# Nanobody replacements at the surface of ATG12

The target was the ubiquitin-like protein ATG12 from Phaseolus: MSAESPSSVRKVVIHLRATGDAPILKQSKFKIAGTDKFAKVIDFLRRQLHRETLFVYVNSAFSPNPDELVIDLFNNFGFDGKLVVNYACSMAWG

The starting binder was a nanobody (VHH), numbered here sequentially along its chain: DVQLQASGGGSVQAGGSLRLSCVASQNISSFNSLGWYRQVPGSQRERVALIYRGRINYAGSVEGRFTISRDNAKNSIYLQMNNLKPEDSAVYYCRAGSKSFYWGQGTQVTVSS

A model of the two together, with the target as the first chain:
């Protein structure tokens, strides 16, 4: 019988990966608390890229809600000790 | 405690199909996460297919060939595996839960060329 249970705050390694027309960031890896919401990753990207609109997703096409906990995303989409987060800049709007 | 029982593995030639089943000992309708993982000796378990908060994701290597589904009335999770390849050979495990996760015992899938 086995179960995984996060009984304390732990840090999650985030690996940011540029896709599409997005620029590659100088610092693409960092740690945040698993209890942080995904919005913190989105806000970091917006500040670093000086952009309000971004497409942010994990895996091939899953866009997490900003209110999801980072530890929940890590436990479901993480690999090799990290959560890979893809980002792309918005296209021009008409 | 939630017990998961996986079945449906076996031997098949490349190009064939198998359907894996995983039956839970209690209601799975409230779980946030239902998934299938696989492992070859000497490697980490890898995620194959996942239903997470109602949204489905696949590993790139199986997308278009595998389909995960659920039947809440039967407390069951399924993996339909089509167009199987030798590199799909592994022990397959189901996993379910929300904050705590429960694993089934493995079921062996062997795909011969």
């Amino acid at each position: 019988m086995s179960a995984e249970s996060p009984s304390s705050v732990r840090k999650v390694v985030i690996h940011l990966r540029a896709t599409g027309d997005a620029p590659i960031l100088k610092q693409s890896k960092f740690k945040i608390a698993g209890t942080d919401k995904f919005a913190k990753v989105i806000d970091f990207l917006r500040r670093q890229l000086h952009r309000e609109t971004l497409f942010v997703y994990v895996n091939s096409a899953f866009s997490p809600n900003p209110d999801e906990l980072v530890i929940d995303l890590f436990n479901n989409f993480g690999f090799d000790g990290k959560l890979v987060v893809n980002y792309a800049c918005s296209m021009a709007w008409g | 405690d939630v017990q998961l029982q996986a079945s449906g593995g076996g031997s098949v030639q490349a190009g064939g199909s198998l359907r894996l089943s995983c039956v839970a000992s209690q209601n799975i309708s409230s779980f946030n996460s239902l998934g299938w993982y696989r492992q070859v000796p000497g490697s980490q378990r890898e995620r194959v297919a996942l239903i997470y908060r109602g949204r489905i994701n696949y590993a790139g290597s199986v997308e278009g060939r595998f389909t995960i589904s659920r039947d809440n009335a039967k407390n069951s999770i399924y993996l339909q595996m089509n167009n199987l390849k030798p590199e799909d050979s592994a022990v397959y495990y189901c996993r379910a839960g929300s904050k705590s996760f429960y694993w089934g015992q493995g079921t062996q899938v062997t795909v011969s060329s």

The target site combined helical residues, including D72, N75, N76 and F77, with loop residues, including N59, F62 and E68. It offered aromatic rings for packing, amides for hydrogen bonds and acids for salt bridges. The nanobody met it mainly through CDR2, with further contacts from CDR1, CDR3 and framework residue R47. All structures and binding effects described here were computed, not measured.

Each round made replacements in the binder and was compared with the best design so far.

## Round 1: L50A + Y52N + R53E

In CDR2, L50 rested against the target's N76 and F77. Y52 touched both, plus F62, and hydrogen-bonded to E68, with which R53 formed a salt bridge. Replacing all three brought a large predicted loss, and the variant could not be placed reliably. Shrinking two side chains probably removed packing, while E53 would set an acid beside the target's E68.

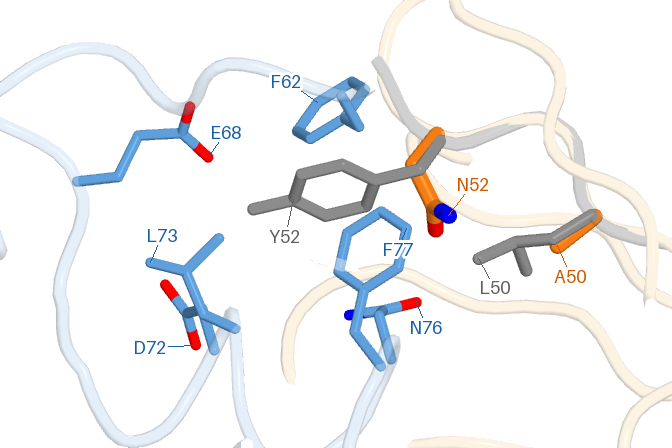
Y52N and L50A overlaid on the earlier pose near the target's F62, E68, N76 and F77, with old side chains gray, new ones orange and target residues blue. Here and below, any dashes link polar atoms that lie close in one sampled model; the discussion ignores those that don't recur across predictions.

## Round 2: Y52T + Y102W

Binder Y52 spanned the target's F62 and F77, whereas Y102 in CDR3 had no lasting contact. The modelled interface deteriorated sharply, leaving no dependable pose. Threonine was probably too short to cover both rings, though W102 may have contributed.

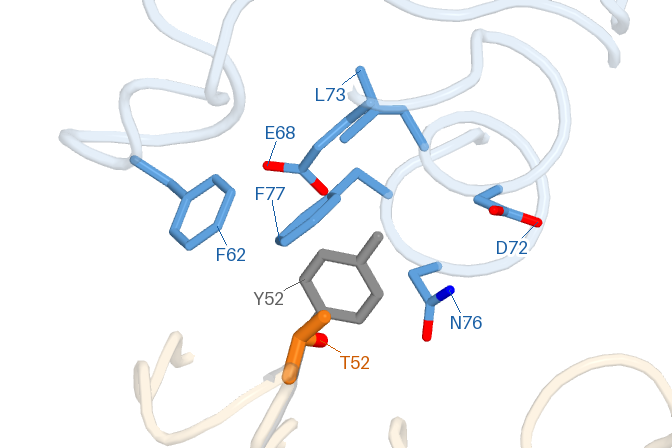
Y52T superimposed on the earlier pose, beside the target's F62, E68 and F77.

## Round 3: R55S + R95F + Y102H

R55 in CDR2 lay against the target's F62 and hydrogen-bonded to its S63 backbone. R95 in CDR3 bonded to the target's N76 and N75 backbone, while Y102 made no regular contact. This variant badly underperformed in silico, and its placement was uncertain. Serine lacks arginine's reach and phenylalanine lacks its hydrogen-bond donors, so either could have mattered.

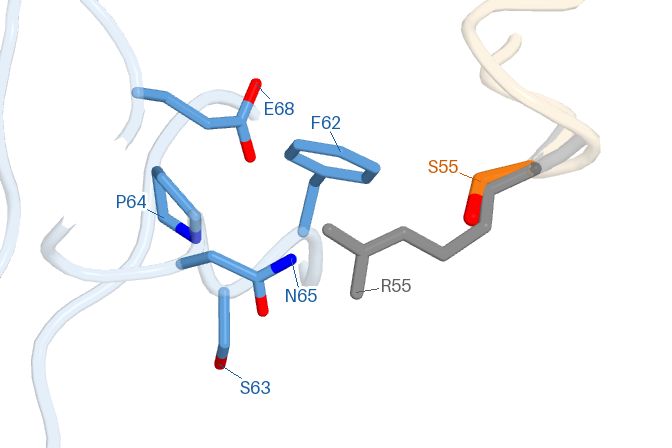
R55S set onto the earlier pose, near the target's F62 and S63.

## Round 4: Y102H

This round changed only binder Y102, which had no stable partner on the target. The predicted effect was neutral, so the starting design was retained. Histidine made no lasting contact either, suggesting that the previous loss came from R55S, R95F or both.

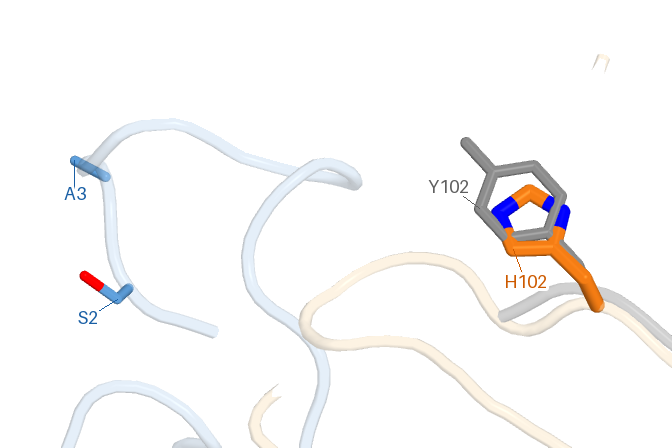
Y102H with the target's S2 and A3.

## Round 5: Y52Q + S100Q + Y102A

Binder Y52 touched the target's F62, E68, N76 and F77, while CDR3 residues S100 and Y102 had no persistent contacts. The variant was expected to be a much weaker binder, and no credible pose emerged. Y52Q was the likeliest cause, since glutamine can hydrogen-bond but offers no ring for packing.

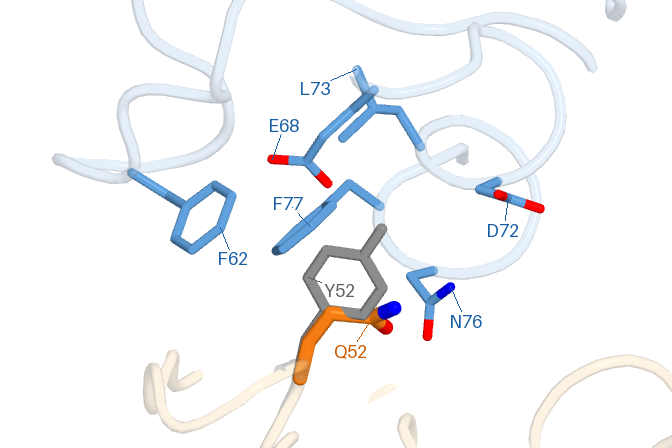
Y52Q overlaid on the earlier pose, among the target's F62, E68, N76 and F77.

## Round 6: K99F

K99 in CDR3 had no consistent contact with the target in the starting design. With phenylalanine there, the modelled interface was essentially unchanged, and the replacement was dropped. The ring found no regular partner, and a hydrophobic group generally adds little unless it is buried.

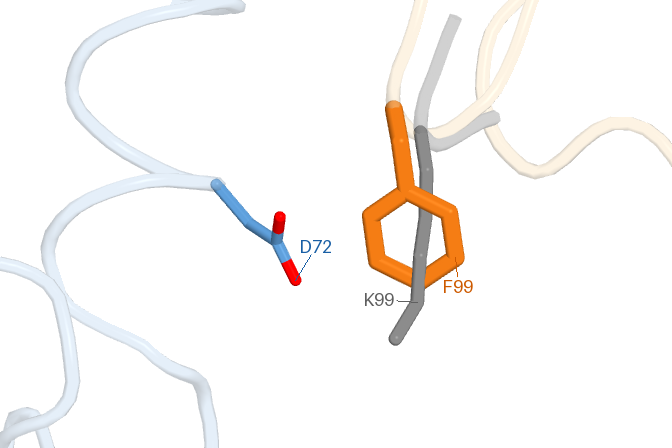
K99F near the target's D72.

## Round 7: Y52R

Binder Y52, which covered the target's F62 and F77 and hydrogen-bonded to E68, was now replaced alone. The predicted effect was strongly negative, with no trustworthy pose. Arginine could in principle pair with the target's E68, but a flexible, charged chain apparently could not substitute for an aromatic ring here.

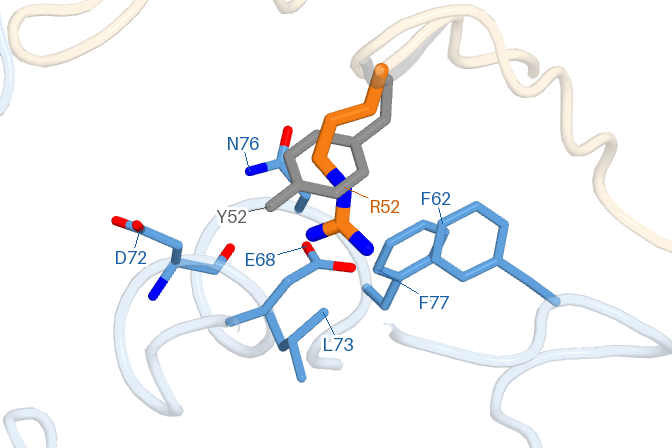
Y52R superimposed on the earlier pose, near the target's F62, E68 and F77.

## Round 8: Y52W + N57T

Binder Y52 lay against the target's F62, E68, N76 and F77. Nearby in CDR2, N57 touched the target's F77 and hydrogen-bonded to N59. The pair outperformed the starting design in silico and became the best design so far.

W52 lost the hydrogen bond to the target's E68 but kept tyrosine's packing partners and added L73. T57 preserved the N59 bond and touched F62 instead of F77. The broader indole ring plausibly filled the hydrophobic patch better, although the two replacements were not tested separately.

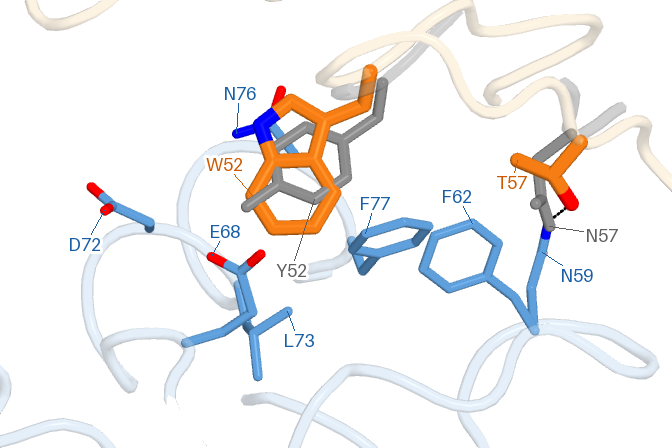
Y52W and N57T with the target's N59, F62, L73 and F77.

## Round 9: T57F + S98N + K99T

Binder T57 touched the target's F62 and bonded to N59. In CDR3, S98 had no lasting contact, while K99 now formed a salt bridge with the target's D72. The result was a predicted gain, and all three replacements were carried forward.

F57 gave up the hydrogen bond but reached both F62 and F77 on the target. N98 found no regular partner, and T99 only grazed the target's E4, D72 and N75. Elsewhere, binder Q44 gained a hydrogen bond to the target's D80, while R53 lost its packing against E68 and R55 its S63 bond. Aromatic packing may have outweighed the lost polar contacts, but no single replacement could be credited.

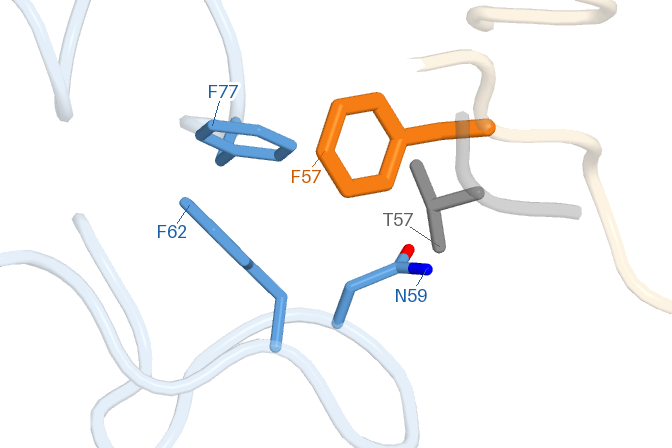
T57F beside the target's N59, F62 and F77.

## Round 10: R53H + F57W

Binder R53 formed salt bridges with the target's E68 and D72, and F57 lay against its F62 and F77. The modelled interface deteriorated greatly.

H53 merely brushed the target's E68, while W57 touched N59 and F77 but missed F62. Binder R47 traded its N59 bond for contacts with the target's N76 and G78, R55 regained its S63 bond, and Q44 lost contact with F79 and D80. Shorter, mostly neutral histidine probably suited the acids poorly, and tryptophan may have been too bulky at 57.

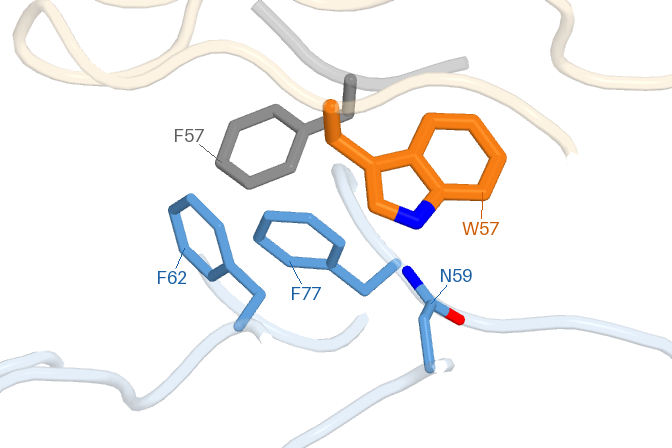
F57W with the target's N59, F62 and F77.

## Round 11: S33Y + Y58S

S33 in CDR1 hydrogen-bonded to the target's N76, while Y58 in CDR2 only skimmed its N59. A large predicted loss followed, and the binding pose became uncertain. Tyrosine may have crowded a space suited to serine, although removing the binder's Y58 ring could also have mattered.

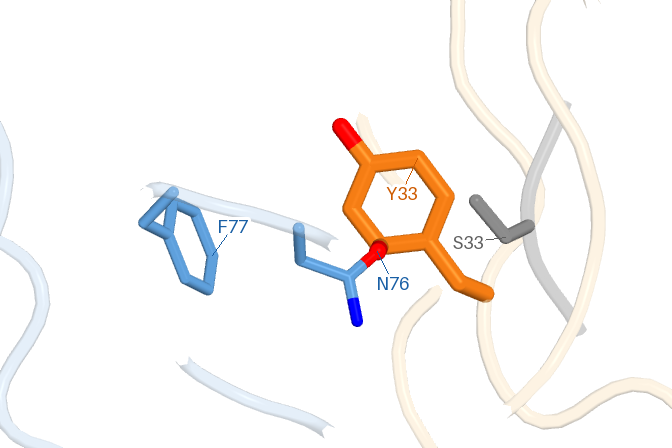
S33Y near the target's N76 and F77.

## Round 12: W52Y + F57S + F101A

Binder W52 and F57 both covered the target's F62 and F77, and F101 in CDR3 rested against its E4 and N75. The variant underperformed severely in silico and had no reliable pose. Tyrosine at 52 had supported the starting interface, so stripping the rings from 57 and 101 seemed the likelier cause.

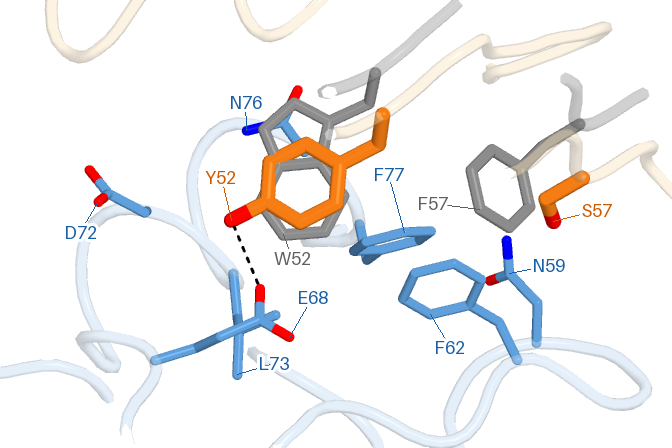
W52Y and F57S by the target's F62, L73 and F77.

## Round 13: L50G + F57V + F101W

Binder L50 touched the target's N76 and F77, F57 its F62 and F77, and F101 its E4 and N75. The predicted effect was heavily negative, and no convincing placement was found. Glycine and valine probably left the target's F77 less covered, while tryptophan may have crowded N75.

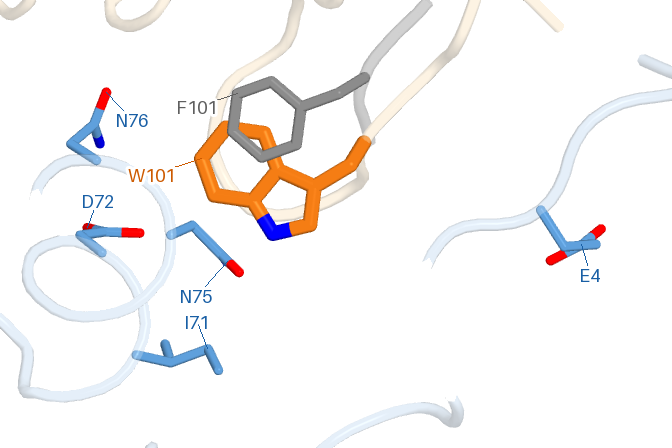
F101W near the target's E4, N75 and N76.

## Round 14: F101L

Only binder F101, lying against the target's E4 and N75, was changed. The variant was expected to be a stronger binder and became the best design so far.

L101 kept only the N75 contact. Binder T99 gained a hydrogen bond to the target's D72, and R53 regained its packing against E68 while losing the D72 salt bridge. Binder Q44 lost its contacts with F79 and D80. Leucine may have let CDR3 settle closer, though these mixed changes did not fully explain the gain.

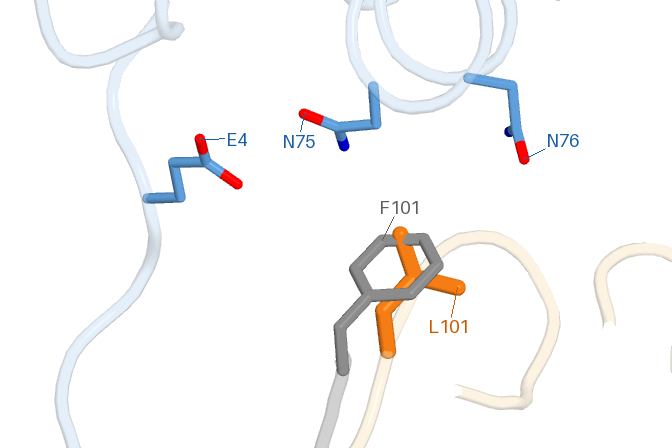
F101L with the target's E4, N75 and N76.

## Round 15: F57M

Binder F57 bridged the target's F62 and F77. With methionine in its place, the modelled interface deteriorated, so phenylalanine stayed. M57 touched only F77, suggesting that a flexible hydrophobic chain could not cover both rings as phenylalanine had.

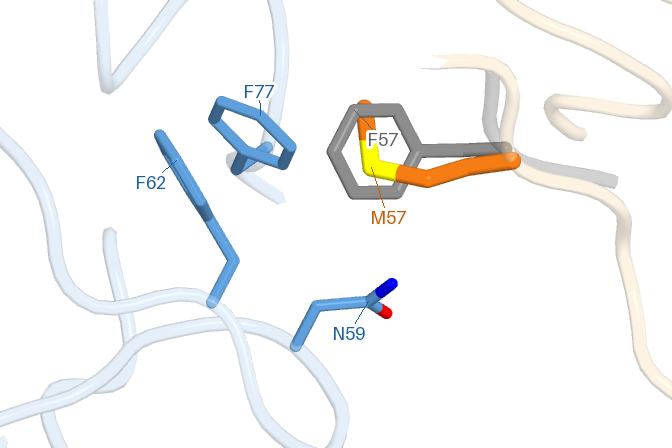
F57M beside the target's F62 and F77.

## Round 16: S33L + F57Q + N98R

Binder S33 bonded to the target's N76, F57 lay against its F62 and F77, and N98 just grazed its D72. The predicted loss was large, and the pose could not be established. Leucine could not supply serine's hydrogen bond, and glutamine lacked the ring, though neither effect could be separated from N98R.

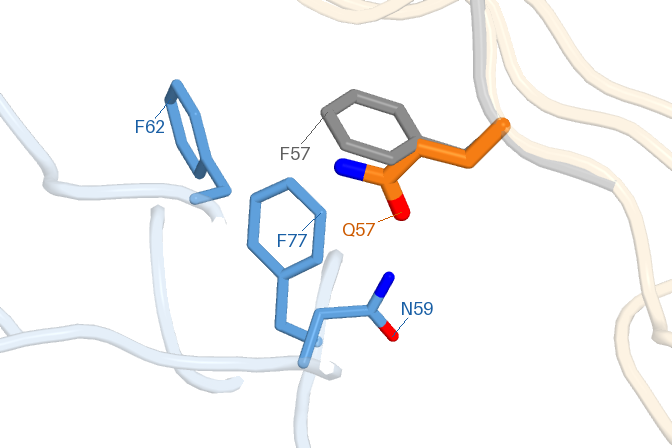
F57Q overlaid on the earlier pose, near the target's N59, F62 and F77.

## The final design

The best design overall came from round 14 and carried Y52W + N57F + S98N + K99T + F101L. It far outperformed the starting nanobody in silico, with a confidently modelled interface.

Its sequence was: DVQLQASGGGSVQAGGSLRLSCVASQNISSFNSLGWYRQVPGSQRERVALIWRGRIFYAGSVEGRFTISRDNAKNSIYLQMNNLKPEDSAVYYCRAGNTSLYWGQGTQVTVSS

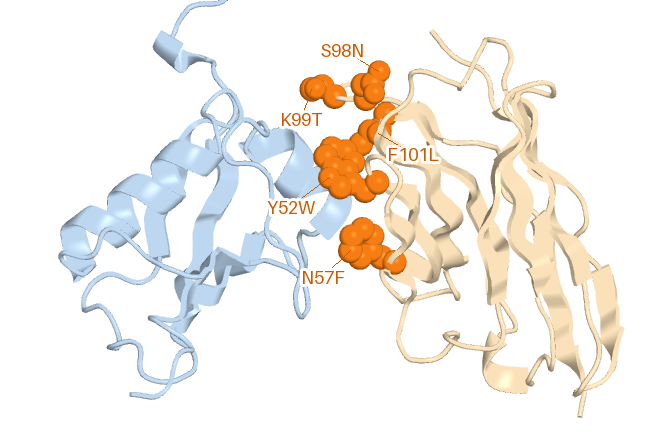
The whole final complex, with the target pale blue, the binder pale orange and side chains differing from the start as orange spheres.

## What this target wants from a binder

The predictions favored aromatic cover for the target's F62 and F77, supplied by binder W52 and F57, with L50 alongside. Every design with a non-aromatic residue at 52 fared far worse, and phenylalanine beat methionine at 57. At binder position 101, leucine was preferred to phenylalanine against the target's N75.

Around this core, the favored design kept polar partners: small S33 for the target's N76, R95 for N75 and N76, R47 for N59 and N76, R53 for E68, and T99 for D72. Binder R55 added packing against F62. Evidence for these positions was less direct, since most were changed only in combination and R47 was never varied.

The predictions argued against removing the rings at 52 and 57 and, more tentatively, against shrinking L50, enlarging S33 or replacing the interface arginines. Single replacements at binder positions without lasting target contacts brought no predicted benefit.